# Fitting a nanobody to ladderlectin

How does a protein grip a surface where oily side chains sit right beside charged ones? This site on the C-type lectin domain of rainbow trout ladderlectin poses that problem. A helix mixes hydrophobic groups with glutamate and arginine, while neighbouring loops offer aromatic rings and backbone groups. A binder has to cover the greasy parts without leaving buried charges unpartnered.

The target sequence: GSRCFMFVETARSWPLAERHCVSLGANLASVHSSAEYQFLQEVVASKTGGFSTPWIGGFDAVQDRLWFWSDGSEFDYQNWKKGEPNNSGGREPCIVINWRDEYRWNDINCGNSFPSGVLQ

The starting nanobody: EVQLVESGGGTVQPGGSLRLSCEVSGTGVKIIFIGWDRQAPGKQRELVATINEDGKTDYADSVKGRFAISRDKDKNTVYLEMNNLKPEDTAVYYCDVFYLNLPTRRFELSWGQGTQVTVSS

A model of the two together, with the target as the first chain:
């Protein structure tokens, strides 16, 4: 629709990436359909010339039940790589996209450093 | 809602020290970082230091080795010890808190009114 996606190349941990976005009046991207996901992937590809693995706004506040978007919108679309998300470690994982050869989602420790998919 | 109470600013000579403090309170939130930004006249706001709930700290390169952030976990009070102060540290210092609003599930950033630090040569 009228949602504007951006790519921020600077690598940050998920919480610092979200903080950076919030300081600018934005959030890490939420994704609510396959069409939106494809558009976000196109934005990433146009900026990087290929496949980058950015954060998006998904995080797990409760280990075994609920994913959330950092912008507060309903978590109503999923595109996990086969076998993801897994219950490894009881951590509060975060979502990256374009994970490896399937170019789908993976849950990964939020302290890792990645670029960001941002929604304004 | 989150509230912040800052204190500790003032005027010092170069090489001097100051300690800033910030008490953060609120209900229905999960605090992710408490930290300090600063803004000098005519400059953009700069993140200076943060501390998370586990005590992990992060600093701007311009203050590493001179500033130290610490936290009293029982009170959600955060301190910024500023040592070997230089004229370029002159700025308004803002305490900020980055948190998850539990009812809305949104990440939010709040900051105080600021406290002036002046380092006069």
């Amino acid at each position: 629709g009228s949602r504007c996606f951006m790519f921020v190349e600077t690598a940050r941990s998920w919480p610092l990436a979200e903080r950076h976005c919030v300081s600018l009046g934005a959030n890490l991207a939420s994704v609510h359909s396959s069409a939106e996901y494809q558009f976000l992937q196109e934005v990433v590809a146009s900026k990087t010339g290929g496949f980058s693995t950015p954060w998006i706004g998904g995080f797990d506040a409760v280990q075994d039940r609920l994913w959330f978007w950092s912008d507060g919108s309903e978590f109503d679309y999923q595109n996990w790589k086969k076998g993801e998300p897994n219950n490894s470690g009881g951590r509060e994982p975060c979502i990256v996209i374009n994970w490896r050869d399937e170019y789908r989602w993976n849950d990964i420790n939020c302290g890792n450093s990645f670029p960001s998919g941002v929604l304004q | 809602e989150v509230q912040l109470v800052e204190s500790g600013g003032g005027t010092v000579q170069p090489g001097g020290s100051l300690r800033l403090s910030c008490e953060v309170s609120g209900t229905g939130v999960k605090i992710i970082f408490i930290g300090w930004d600063r803004q000098a006249p005519g400059k953009q706001r700069e993140l200076v230091a943060t501390i998370n709930e586990d005590g992990k700290t992060d600093y701007a390169d311009s203050v590493k080795g001179r500033f130290a952030i610490s936290r009293d976990k029982d009170k959600n009070t955060v301190y910024l010890e500023m040592n070997n102060l230089k004229p370029e540290d002159t700025a308004v210092y803002y305490c900020d808190v980055f948190y998850l609003n539990l009812p809305t599930r949104r990440f939010e950033l709040s900051w105080g009114q600021g406290t002036q630090v002046t380092v006069s040569s």

Numbering runs sequentially along each chain and follows no antibody scheme. Every structure and outcome here is computed, with nothing measured at the bench.

At the start, the binder's framework D37 and CDR3 D96 form salt bridges with target R19, while CDR1 and CDR3 reach across the helix and loops. Each trial alters the working design, the best so far, and is compared with it.

## L100F and L109P

Do these CDR3 replacements, L100F and L109P, loosen the binder's hold? Yes, the predicted hold is reduced.

Beforehand, L100 touches target F59, and L109 lies against target R19 and S23. Afterwards, no reliable bound arrangement emerges, so there are no new contacts to read. Proline restricts the backbone and could distort the loop, but this trial cannot separate the replacements. Neither is kept.

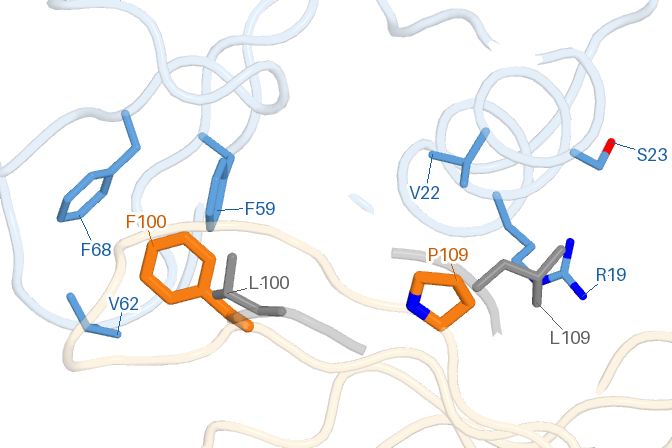
L100F and L109P near target R19, S23 and F59, with old side chains gray, new ones orange and target residues blue. Each close-up shows one of several predicted models, with close polar atoms joined by dashes; only those that persist from model to model count as bonds in the text.

## K30R

Does K30R, in CDR1, impair binding? No, predicted binding is left about as it was.

Lysine forms a salt bridge with target E92, and so does arginine. Either positive group seems to serve, and the working design retains lysine.

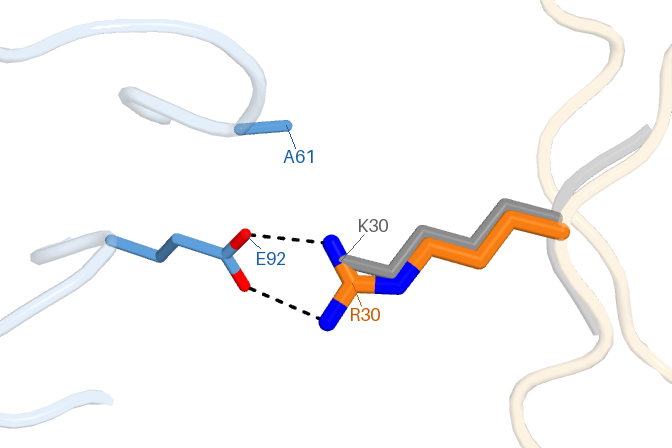
K30R with target A61 and E92.

## L100F and F107M

L100F with F107M, both in CDR3: keep or toss? Keep, because predicted binding improves.

Where leucine reached only target F59, F100 also meets A61 and F68, plausibly because a broad ring suits this aromatic patch. M107 preserves the old contacts with target W14, E18, F59 and S70, and adds a hydrogen bond between its backbone and that of S70. Binder K30 gains a hydrogen bond to the target's A61 backbone.

The pair shares the credit and enters the working design. Since F100 is tolerated here, proline looks the likelier culprit in the first trial.

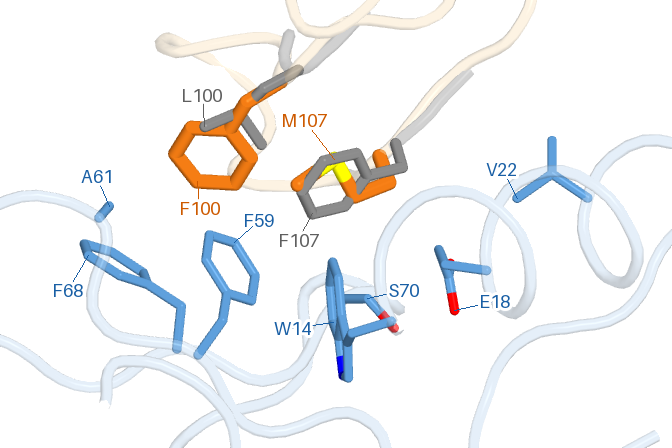
L100F and F107M among target W14, E18, F59, A61, F68 and S70.

## M107L and L109Q

Tighter or looser after M107L and L109Q in CDR3? Much looser, the prediction says.

M107 had rested among target W14, E18, F59 and S70, and L109 against target R19 and S23. The variant yields no trustworthy placement on the target. Branched leucine may fit poorly, or polar glutamine may be a weak substitute for a hydrophobic contact. Both are dropped.

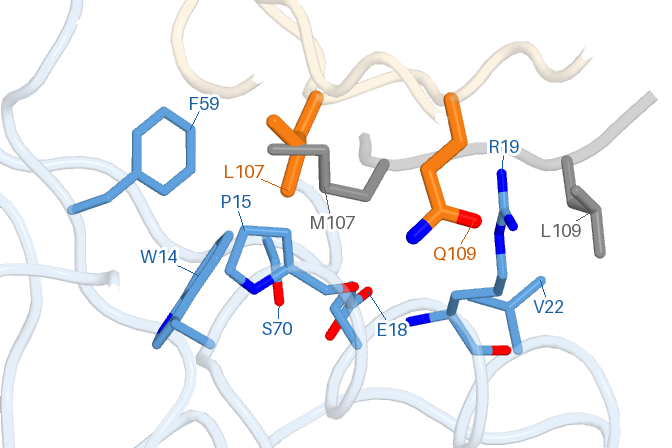
M107L and L109Q near target W14, E18, R19 and S70.

## F33L

Does F33L, in CDR1, weaken the grip? No, the modelled grip becomes firmer.

Leucine touches target P15 and L16 just as phenylalanine did, and the binder's D58 now reaches L16 too. Perhaps the smaller hydrophobic side chain lets the helix settle more comfortably. L33 joins the working design.

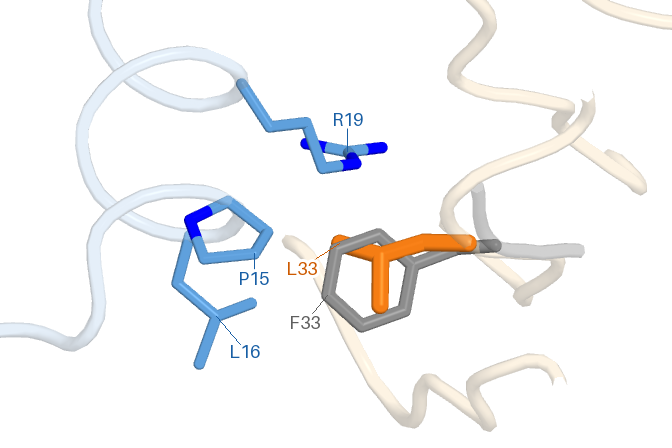
F33L beside target P15, L16 and R19.

## M107N

Is binding impaired by M107N in CDR3? Yes, it is predicted to suffer.

Asparagine maintains contact with target E18, F59 and S70, including the backbone hydrogen bond, but loses W14. A short, polar amide probably cannot replace methionine's reach toward that tryptophan. Methionine stays.

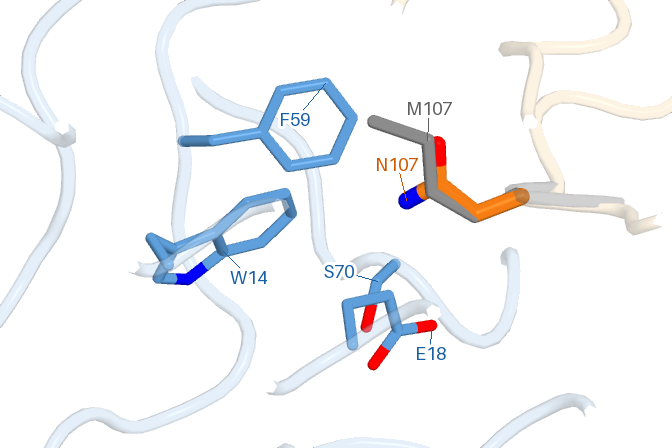
M107N with target W14, E18, F59 and S70.

## D58Y, D96N, F98I and T104S

Keep or toss D58Y in CDR2, together with D96N, F98I and T104S in CDR3? Either would do, as computed binding hardly moves.

Y58 still touches target L16. N96 trades the salt bridge with target R19 for a hydrogen bond. I98 holds target E18, R19 and V22 but gives up P15, and S104 loses threonine's faint touch on target G72. Elsewhere, binder L47 shifts from target R19 to L16, and binder R106 loses its hydrogen bond to the target's D71 backbone.

Gains and losses may cancel, so no single replacement is shown to be neutral. The working design stands.

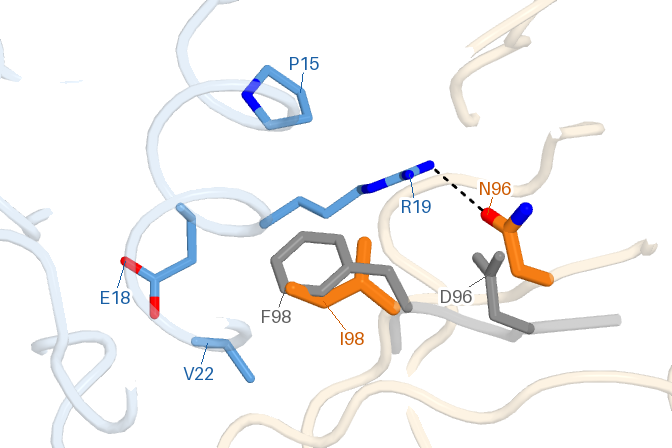
D96N and F98I beside target P15, E18, R19 and V22.

## K30L, I32W, F98L and R105P

Is binding tighter or looser with K30L and I32W in CDR1, plus F98L and R105P in CDR3? Tighter, according to the prediction.

I32 touched only target P15, whereas W32 spreads across W14, P15, F59, A61, C94 and C110. L30 exchanges the salt bridge to target E92 and the hydrogen bond to A61 for nonpolar contact with A61 and V62. L98 keeps phenylalanine's partners, target P15, E18, R19 and V22. P105 only grazes target G72, surrendering arginine's backbone hydrogen bond there and its contact with F68. Binder M107 also leaves target F59.

Tryptophan's broad ring, bridging helix and loops, is a tempting explanation, but nothing isolates it. All four are carried forward.

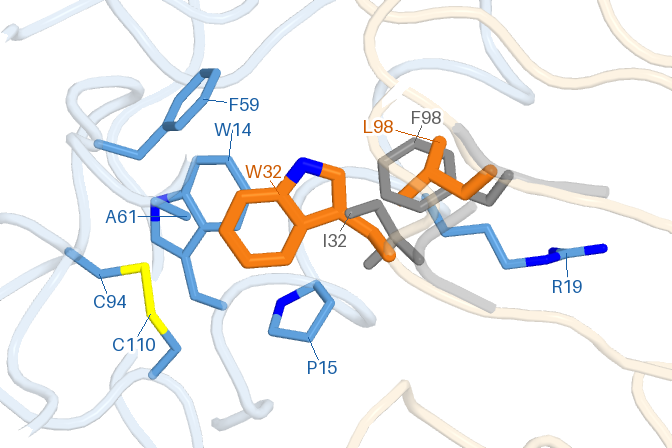
I32W and F98L among target W14, P15, R19, F59, A61, C94 and C110.

## D58N

Does the hold slacken with D58N in CDR2? No, the computed hold is essentially unaffected.

Both side chains lie against target L16. Leucine offers no charge to pair with, which may be why removing the binder's charge matters little. Aspartate remains.

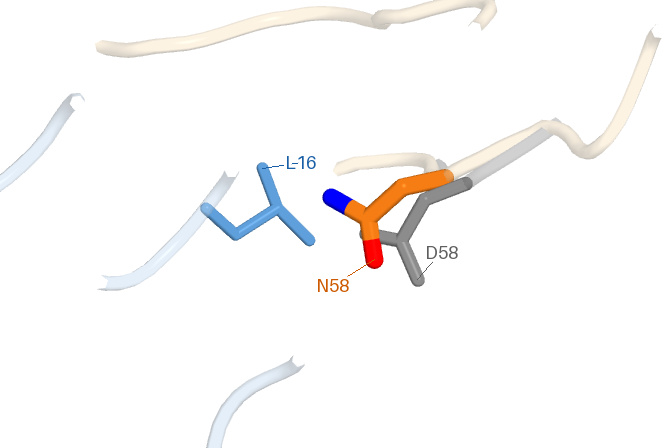
D58N next to target L16.

## L33W

Does L33W, in CDR1, harm binding? Yes, predicted binding is severely impaired.

Tryptophan retains leucine's contacts with target P15, L16 and R19, and even adds a hydrogen bond to the P15 backbone. However, binder L47 loses target R19, and binder D58 loses target L16. The bulky ring probably props its neighbours away from the helix, consistent with leucine's earlier advantage over phenylalanine. L33 stays.

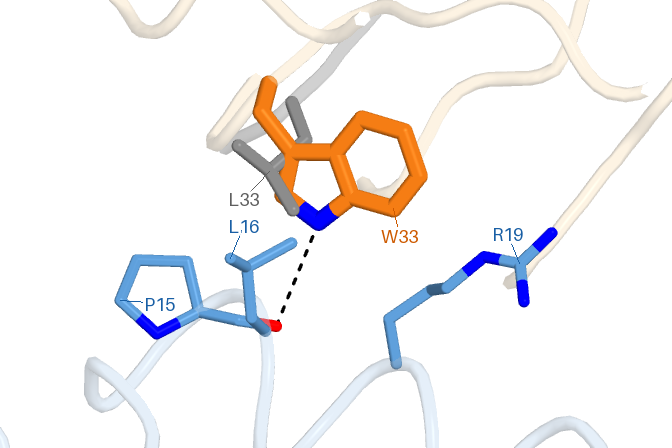
L33W against target P15, L16 and R19.

## F100Q

Should we keep or toss F100Q in CDR3? Toss it, since modelled binding worsens sharply.

F100 touches target F59, F68 and S70, while glutamine manages only F59. The binder's L30 loses target A61 and V62, and its W32 loses A61. New contacts from binder P105, R106 and M107 do not compensate. The phenyl ring apparently both covers the aromatic patch and helps seat CDR1.

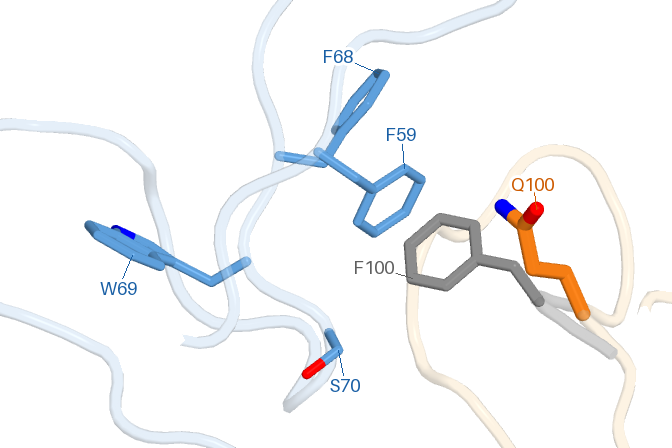
F100Q near target F59, F68, W69 and S70.

## L30V and F100G

Tighter or looser with L30V in CDR1 and F100G in CDR3? Far looser, by prediction.

The shorter V30 keeps target V62 but loses A61. Glycine, lacking a side chain, holds none of phenylalanine's contacts steadily, although binder P105 picks up target F59 and F68. Given the glutamine result, the missing ring probably explains much of the loss, though valine may contribute. Neither is adopted.

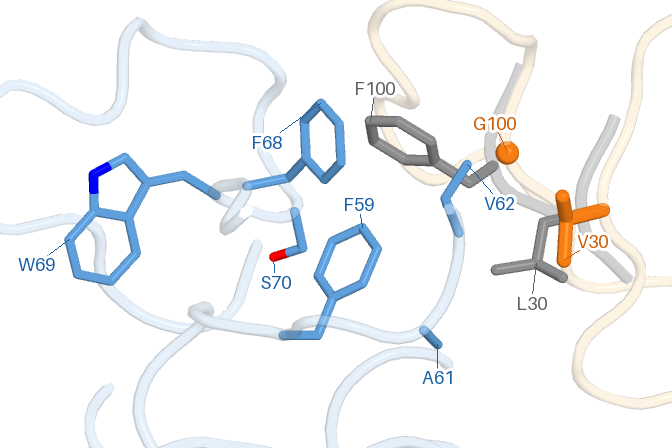
L30V and F100G with target F59, A61, V62, F68 and S70.

## L30K, L98F, F100L and M107F

Do L30K in CDR1 and L98F, F100L and M107F in CDR3 reduce the hold? Yes, the expected hold falls a long way.

Each restores a starting residue. K30 merely brushes target A61 and does not recover its salt bridge. F98 loses target V22, and L100 retains only target F59. F107 gains target F59 but loses E18 and the S70 backbone hydrogen bond. Binder W32, though unchanged, parts from target C94 and C110, suggesting that its fit depends on its neighbours. The set is discarded.

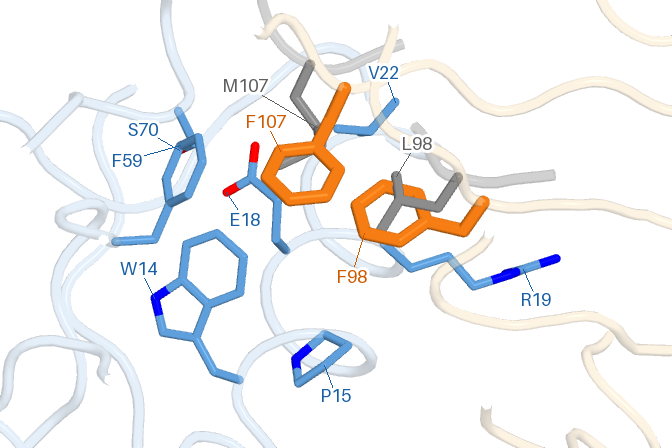
L98F and M107F among target W14, E18, R19, V22, F59 and S70.

## L33W and D58N

Is binding impaired when L33W in CDR1 comes with D58N in CDR2? Yes, and the predicted loss is large.

W33 again keeps target P15, L16 and R19 and hydrogen-bonds to the P15 backbone, while position 58 no longer touches target L16 steadily. Alone, D58N changed little and L33W was very costly, so tryptophan is the likely cause. The working design is unchanged.

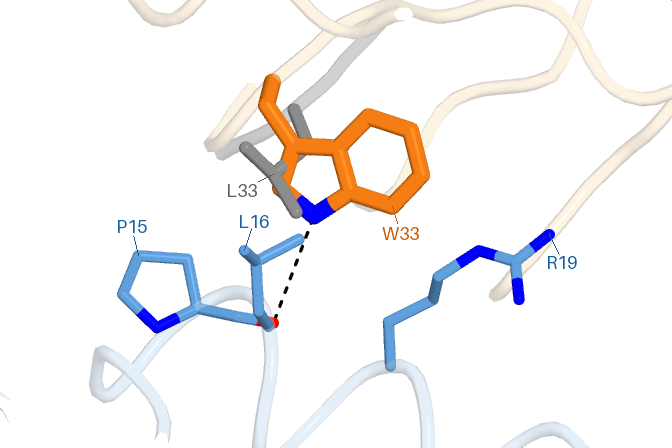
L33W with target P15, L16 and R19.

## L33Y and D58E

L33Y in CDR1 with D58E in CDR2: keep or toss? Toss, as computed binding worsens.

Tyrosine touches and hydrogen-bonds to target R19 but abandons P15 and L16. E58 only skims target S13 and L16, and binder L109 loses target S23. This fits the idea that rings suit position 33 less well than leucine, though glutamate may share the blame.

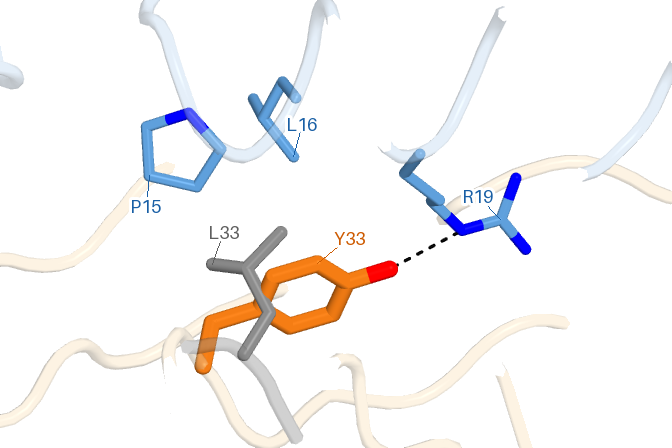
L33Y near target P15, L16 and R19.

## L98I and M107G

Do L98I and M107G in CDR3 make binding tighter or looser? Much looser, in the prediction.

I98 keeps only target V22, losing P15, E18 and R19. G107 preserves the backbone hydrogen bond to target S70 but loses methionine's packing, including W14 and E18. Binder F100 shifts from target F68 to W14. Isoleucine appeared in an earlier, roughly neutral combination, so the missing methionine is the stronger suspect, though it is not isolated. Both are set aside.

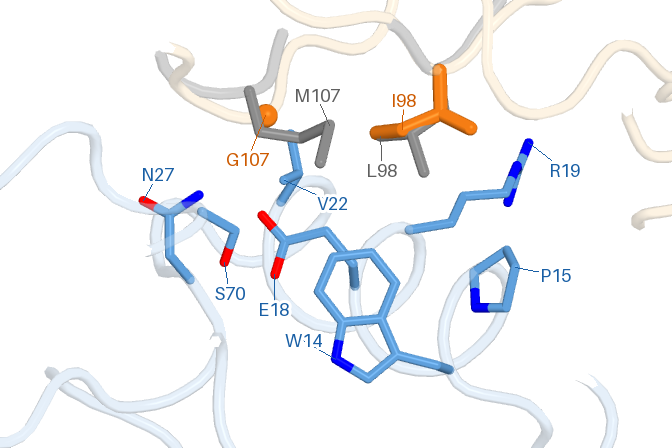
L98I and M107G among target W14, P15, E18, R19, V22 and S70.

## What this target asks of a binder

The best design carries K30L, I32W, F33L, F98L, L100F, R105P and F107M. It is predicted to bind far better than the starting nanobody, with a confidently modelled interface.

Its sequence: EVQLVESGGGTVQPGGSLRLSCEVSGTGVLIWLIGWDRQAPGKQRELVATINEDGKTDYADSVKGRFAISRDKDKNTVYLEMNNLKPEDTAVYYCDVLYFNLPTPRMELSWGQGTQVTVSS

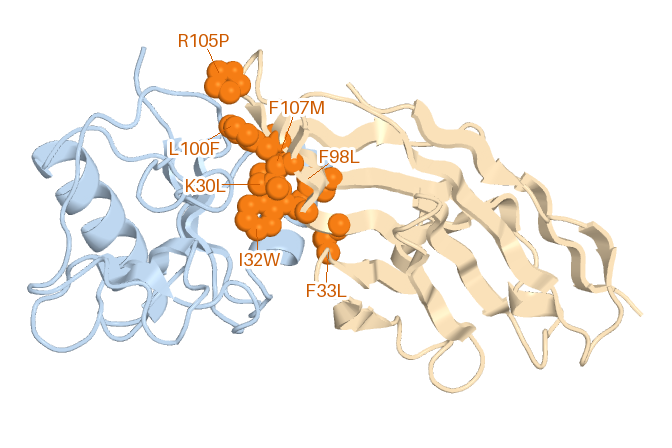
The final complex, with the target pale blue, the binder pale orange and side chains that differ from the start as orange spheres.

The predictions favor broad hydrophobic coverage around a charged anchor. Single replacements give the clearest support: compact leucine at binder position 33 against target P15 and L16, phenylalanine at 100 against target F59 and F68, and methionine over asparagine at 107, reaching target W14.

With support only from combined changes, they also favor W32 between the target's helix and loops, L30 against target A61 and V62, and L98 and L109 along the helix. Binder D37 and D96 pair with target R19, although the need for those charges is never tested alone. Position 58 accepts aspartate or asparagine.

The predictions argue against rings at 33, small or polar residues at 100 and 107 and, less certainly, proline or glutamine at 109. On this surface, an extra hydrogen bond is not expected to repay the loss of well-fitted nonpolar contact.